User: The target is holo-[acyl-carrier-protein] synthase from Clostridia.

Target sequence: MRILNGIDIIRISRIKNIIEKFGDKFINRVFLPNEIKYCESRGNKAIHYAVRIAAKEAVAKALGTGISKDISWKDIEVVNNDTGKPEVILHNEAKNVLKRMGGYDVSLSLSHEGNNAVAQVIILIKS

Starting minibinder: DDDDEEEEEELIERLAVLLGFPPGIVRFFVEEILESDDDEEVIGHALFLEQFSRDKARAARLLAELLALRARRR

Predicted complex (target, then binder):
Amino acid sequence: MRILNGIDIIRISRIKNIIEKFGDKFINRVFLPNEIKYCESRGNKAIHYAVRIAAKEAVAKALGTGISKDISWKDIEVVNNDTGKPEVILHNEAKNVLKRMGGYDVSLSLSHEGNNAVAQVIILIKS
Amino acid sequence: DDDDEEEEEELIERLAVLLGFPPGIVRFFVEEILESDDDEEVIGHALFLEQFSRDKARAARLLAELLALRARRR
Repeated sequence: MRILNGIDIIRISRIKNIIEKFGDKFINRVFLPNEIKYCESRGNKAIHYAVRIAAKEAVAKALGTGISKDISWKDIEVVNNDTGKPEVILHNEAKNVLKRMGGYDVSLSLSHEGNNAVAQVIILIKS
Repeated sequence: DDDDEEEEEELIERLAVLLGFPPGIVRFFVEEILESDDDEEVIGHALFLEQFSRDKARAARLLAELLALRARRR
């Protein structure tokens, strides 16, 4: 068993400023419809968008790819399960990369404090 | 053009360091600037980005390189 990880931290106010400047252009480029629905249902939506950006970046780091021409923002989806716990769904090339490396579990944790949003990702790899 | 793609990727990396953003966020900005036909919109985007840098002169120079790349692609 091998472990890969990724971590990312983002300032929430910077994401808020980007969303204010670019609106749906930014939101629709980065997020899938279910992510938008979730974030727009929350009282402080900038926090929820920011932790999801951090999550997508953290996943891309853990995969070794970064967000690139081959692995887009929308290939990495953050969902909340029945208990509200955040989880990751990988699509398209991100899913293929995970499969090729022998990855069988992706664990996500999100947090925010003050103006900071952080995401941590751990990927379990079959030896 | 492969040379243009390499220059674009280098600009993304340099801008990410300078502006303090993750590279994926910078990629969004670079793509918006390179894809826009509206010069006033593009200048506005560059000025918006400049505000995040602690080194305004270096940010202006690097954003000018991005604008030059845009001009060559058109």

All structures and outcomes here are computed predictions, with nothing measured in a lab.

Round 1 swaps G24A in the binder's second helix. What happens?

Expert: G24 makes a backbone hydrogen bond to the target's E57. The swap is expected to help, and it enters the working design. A24 rests against target I67 and W73 instead, while binder P22 loses target I10 and binder I25 loses target F26 and I53. The added methyl group probably fills a small hydrophobic space and steadies the helix.

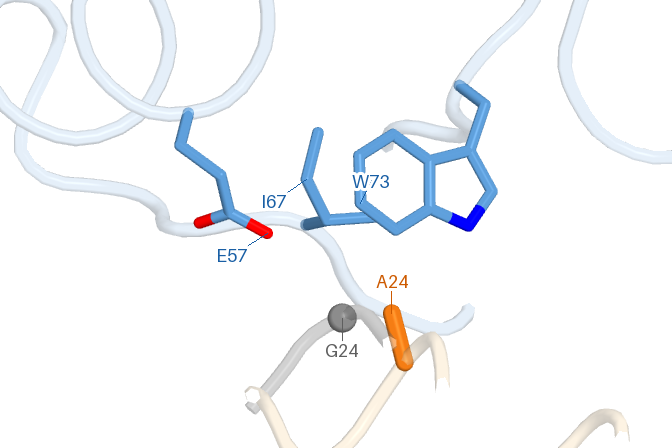
G24A, with the old residue in gray, the new one in orange and target E57, I67 and W73 in blue. Each close-up shows one of several predicted models, with close polar atoms joined by dashes; the text follows the consensus of the predictions, so the two can differ.

User: Round 2 pairs P22T with F28W. How does that fare?

Expert: P22, in the loop before helix 2, touches target E57, and F28, on that helix, sits among target F22, K25, F26 and R29. This variant is expected to be a much weaker binder and is dropped. It has no reliable modelled placement on the target. Tryptophan may be too bulky, or the loop may miss proline's rigidity.

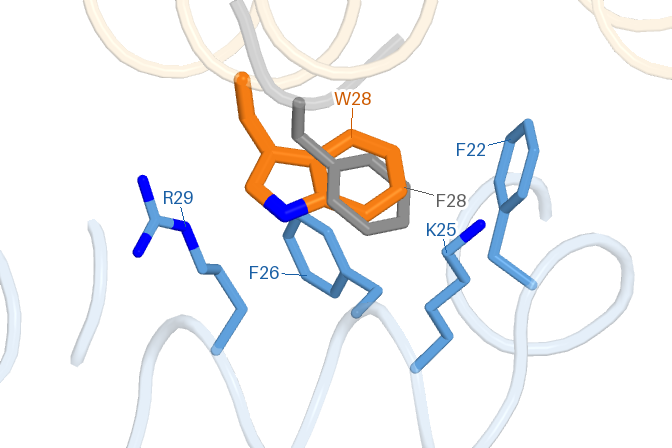
F28W beside target F22, K25, F26 and R29.

User: What about G20N and F21M, both in that loop, in round 3?

Expert: G20 has a backbone hydrogen bond to target R14, and F21 lies against target R14 and I18. The pair is expected to hurt badly, so neither stays. N20 retains the bond, but M21 only grazes its two partners. Despite contacts gained elsewhere, thinner packing or the loss of glycine's backbone freedom could be responsible.

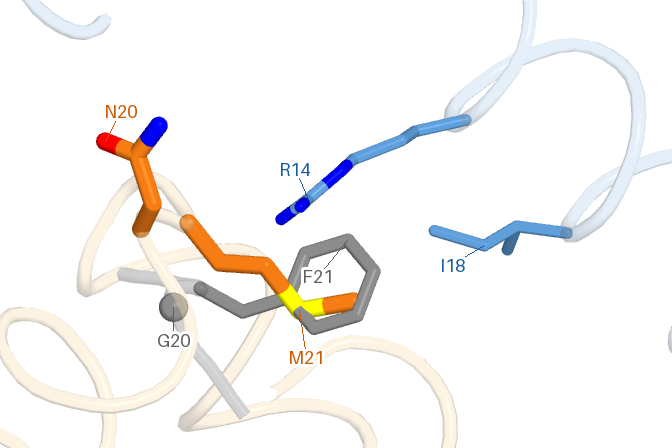
G20N and F21M with target R14 and I18.

User: Round 4 tries F28Y alone.

Expert: F28 contacts target F22, K25, F26 and R29. Tyrosine is expected to hurt greatly, and phenylalanine remains. Y28 holds on to target F26 and R29 but loses F22 and K25, and new contacts nearby don't compensate. The hydroxyl plausibly fits poorly in this largely nonpolar spot and displaces the ring.

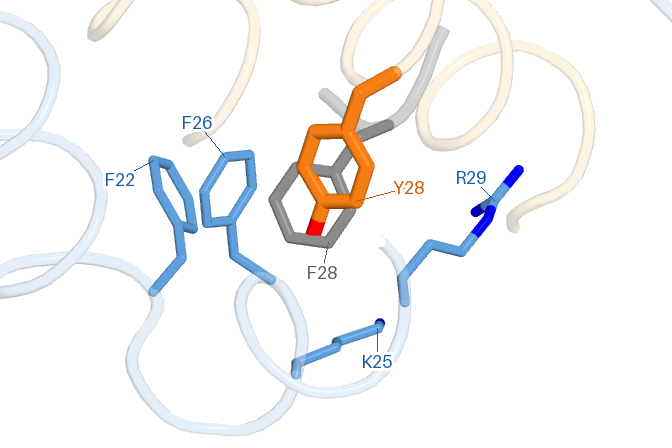
F28Y among target F22, K25, F26 and R29.

User: And round 5, with G20K and F28L?

Expert: G20 supplies its backbone bond to target R14, and F28 fills the site around target F22 and F26. The result is expected to be a far weaker binder and is set aside. No dependable bound arrangement emerges. Leucine may be a poor substitute for the flat ring, or lysine may strain the loop.

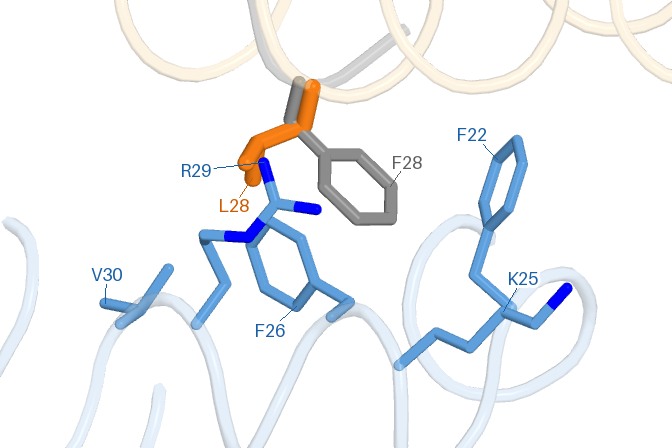
F28L, laid onto the earlier design's pose, with target F22, K25, F26, R29 and V30.

User: Round 6 combines L19F and E32D. What follows?

Expert: L19, ending helix 1, has a backbone hydrogen bond to target R14. E32, on helix 2, touches target F22 and forms salt bridges with target K25 and R29. These swaps are expected to hurt severely and are discarded. The complex is too uncertain to read contacts from. Aspartate may be too short for the bridges, or phenylalanine may crowd the helix end.

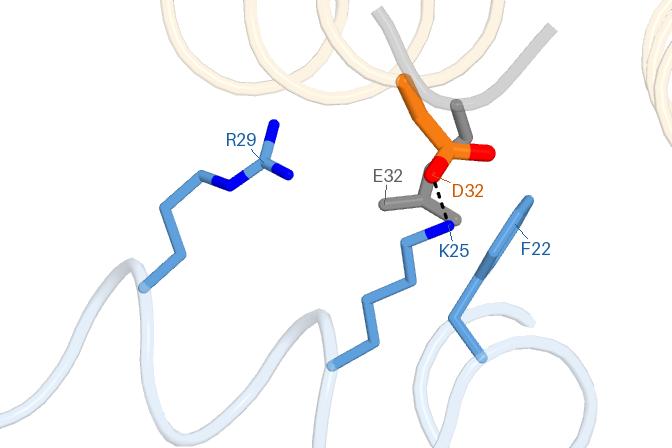
E32D near target F22, K25 and R29.

User: Round 7 brings F29M and R73M.

Expert: F29, on helix 2, leans on target I18 and F22, while R73, on helix 4, has no lasting target contact. This version is expected to be a stronger binder and becomes the working design. M29 touches target F22, binder F48 picks up target I18, and M73 stays unengaged. Flexible methionine may let neighboring side chains settle better, though neither swap is tested alone.

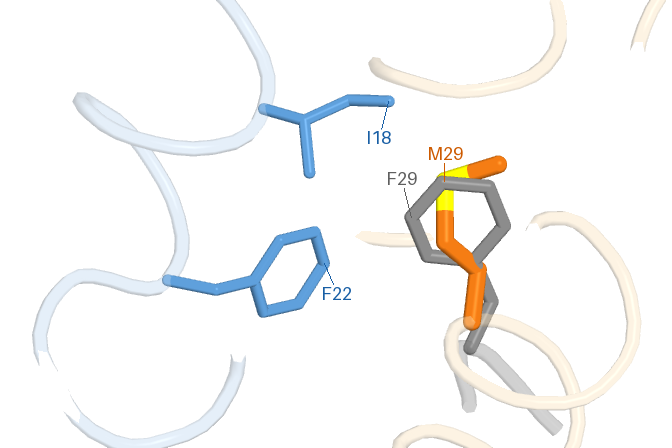
F29M with target I18 and F22.

User: How do G44S and H45I, on helix 3, do in round 8?

Expert: G44 only brushes target K21, and H45 rests on target F22. Together the swaps are expected to help, and both carry forward. S44 hydrogen bonds to target K21, I45 still meets target F22, and binder E41 gains a salt bridge to target K25. The benefit could come from these polar links, a more hydrophobic partner for the ring, or both.

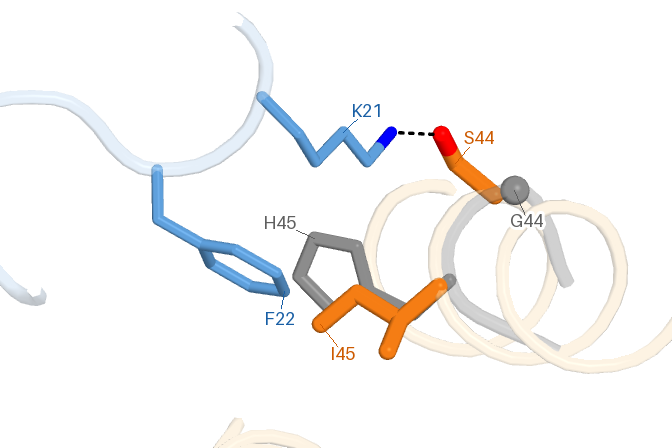
G44S and H45I beside target K21 and F22.

User: Round 9 is F21L with F48D. What is predicted?

Expert: F21 touches target R14 and I18, and F48, on helix 3, spans target N17, I18, K21 and F22. The variant is expected to be a much weaker binder, so it isn't kept. L21 reaches only R14, and D48 only K21, with which it forms a salt bridge. Binder F52 gains target N17, but the bridges from binder E32 to target R29 and binder E41 to target K25 disappear. One new charge pair probably cannot repay uncovering a hydrophobic patch.

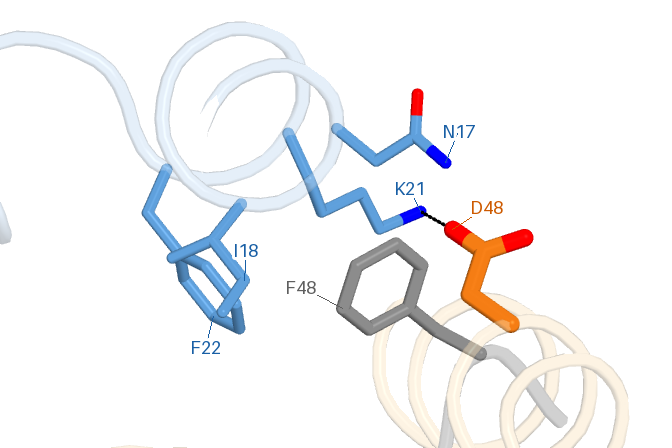
F48D with target N17, I18, K21 and F22.

User: What do P22S and V42A do in round 10?

Expert: P22 lies against target E57, and V42, on helix 3, has no stable target partner. The pair is expected to help and joins the working design. S22 hydrogen bonds to target E57, while A42 remains out of contact. A hydroxyl suits a carboxylate, making serine the likelier contributor, although its effect isn't isolated.

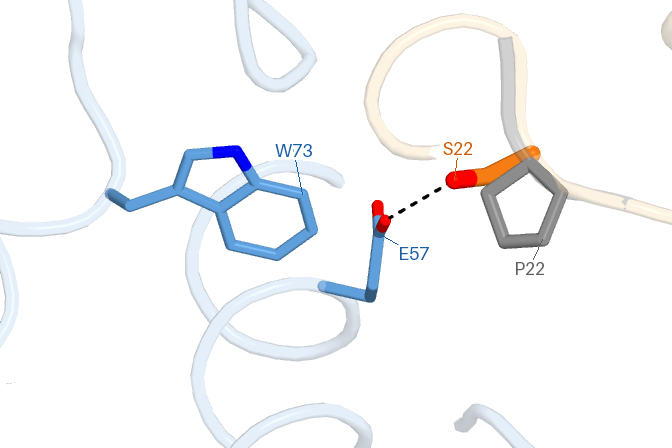
P22S near target E57 and W73.

User: Round 11 makes one swap on helix 2, I25L.

Expert: I25 sits against target W73. Leucine is expected to make little difference, so isoleucine stays. L25 touches target F26 as well as W73, and binder F52 gains a backbone hydrogen bond to target R14. The added contacts bring no clear benefit, suggesting that either aliphatic side chain fills the space adequately.

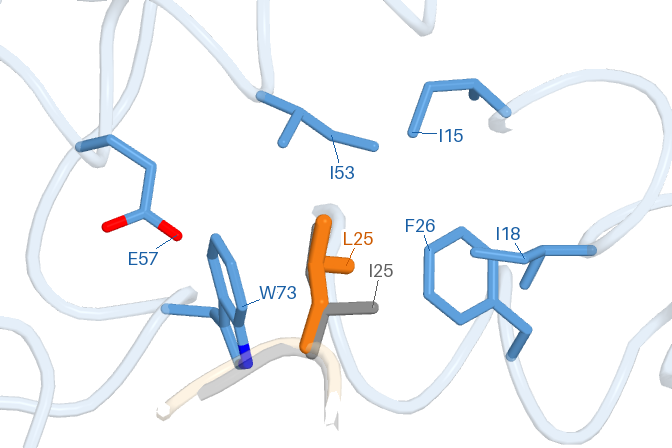
I25L among target I15, I18, F26, I53, E57 and W73.

User: How about L11I and F21M in round 12?

Expert: L11, on helix 1, makes no consistent target contact, and F21 meets target R14 and I18. Predicted binding is about the same, and the working design stands. I11 stays off the target, M21 touches only R14, and binder F52 gains its backbone bond to that arginine. Methionine's tolerance here points toward G20N as the problem in round 3, though the surrounding design has since changed.

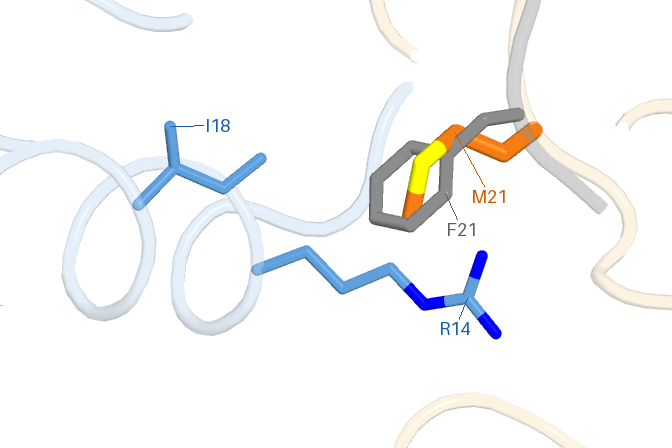
F21M beside target R14 and I18.

User: Round 13 changes helix 1 with D4E and E6A.

Expert: Neither original residue steadily engages the target. The swaps are expected to be neutral and aren't adopted. The replacements find no partners either, which probably explains the result.

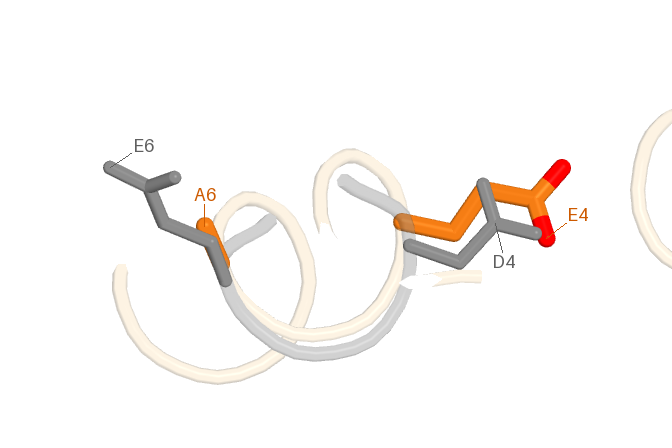
D4E and E6A, with no target residue close enough to draw.

User: Does E50R matter in round 14?

Expert: E50, on helix 3, has no persistent target contact. Binding is expected to stay much as it is, and glutamate is retained. R50 also lacks a partner, so the charge reversal seems to fall outside the interface.

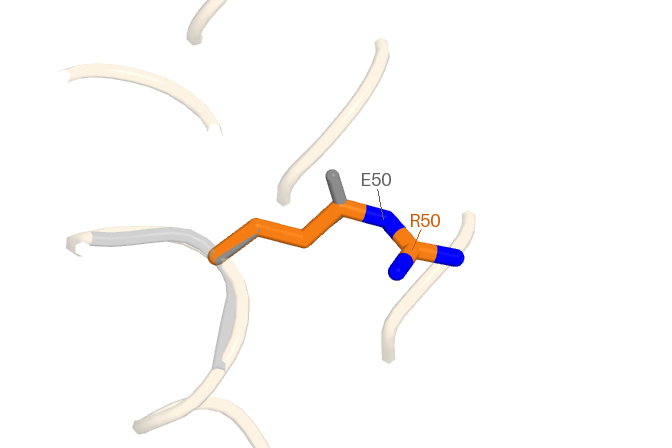
E50R, with no target residue near enough to show.

User: Round 15 tries V17A and L62I.

Expert: V17, on helix 1, and L62, on helix 4, make no regular contact with the target. This variant is expected to bind about equally well and is left behind. Neither new residue engages. Target R14 loses its backbone bond with binder G20 and gains one with binder F52, perhaps an even trade.

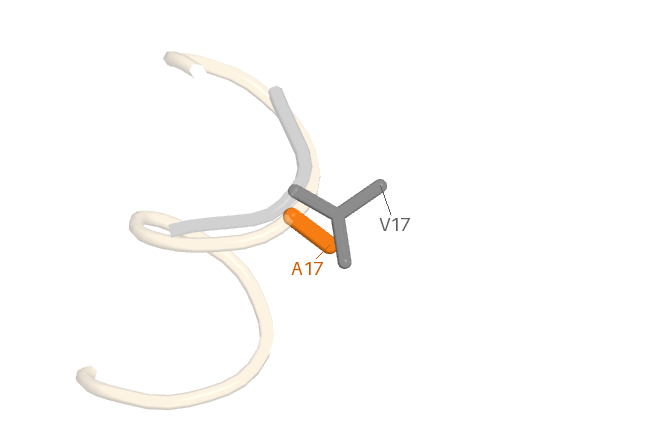
V17A, with no target residue within drawing range.

User: Round 16 swaps R14E and I25L in the binder. What comes of it?

Expert: The binder's own R14, on helix 1, has no firm target contact, and I25 touches target W73. The pair is expected neither to help nor to hurt, leaving the working design unchanged. E14 finds no partner, and L25 again adds target F26 to W73, consistent with round 11.

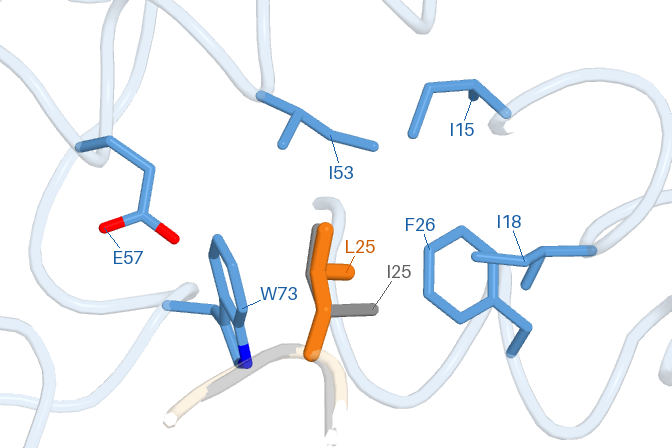
I25L with target I15, I18, F26, I53, E57 and W73.

User: Which design is best overall, and what does this target want?

Expert: The working design from round 10, carrying P22S, G24A, F29M, V42A, G44S, H45I and R73M, is expected to be a far stronger binder than the start, and its interface is predicted with confidence.

Final sequence: DDDDEEEEEELIERLAVLLGFSPAIVRFMVEEILESDDDEEAISIALFLEQFSRDKARAARLLAELLALRARMR

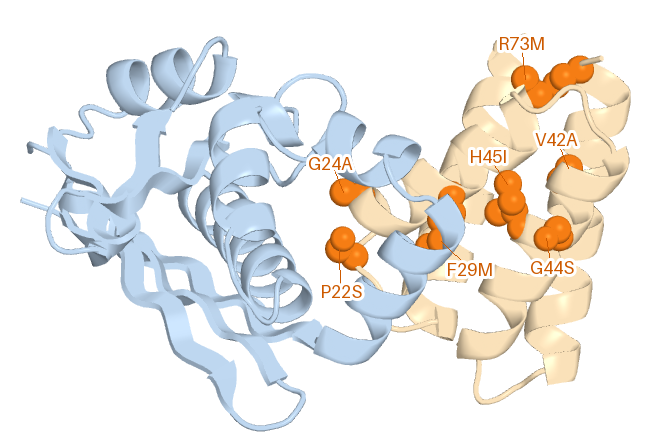
The whole final complex, with the target pale blue, the binder pale orange and side chains that differ from the start as orange spheres.

The predictions favor hydrophobic cover over target I18, F22 and F26, supplied by binder F21, F28, M29, I45 and F48. Phenylalanine at 28 has the clearest support, and the case for it at 48 rests on a paired swap. Beside target W73, they favor a small alanine at binder position 24 and either isoleucine or leucine at 25.

Around that center, they favor matched polar partners: binder S22 for target E57, binder S44 for target K21, and binder E31, E32 and E41 for target K25 and R29. Target R14 is held by backbone bonds from binder L19 and G20 and by the rings of binder F21 and F52.

The predictions argue against tyrosine at binder position 28. Less certainly, since these swaps come in pairs, they also disfavor tryptophan or leucine there, replacing G20, shortening E32 and putting aspartate at 48. Swaps confined to positions away from the interface are expected to change little.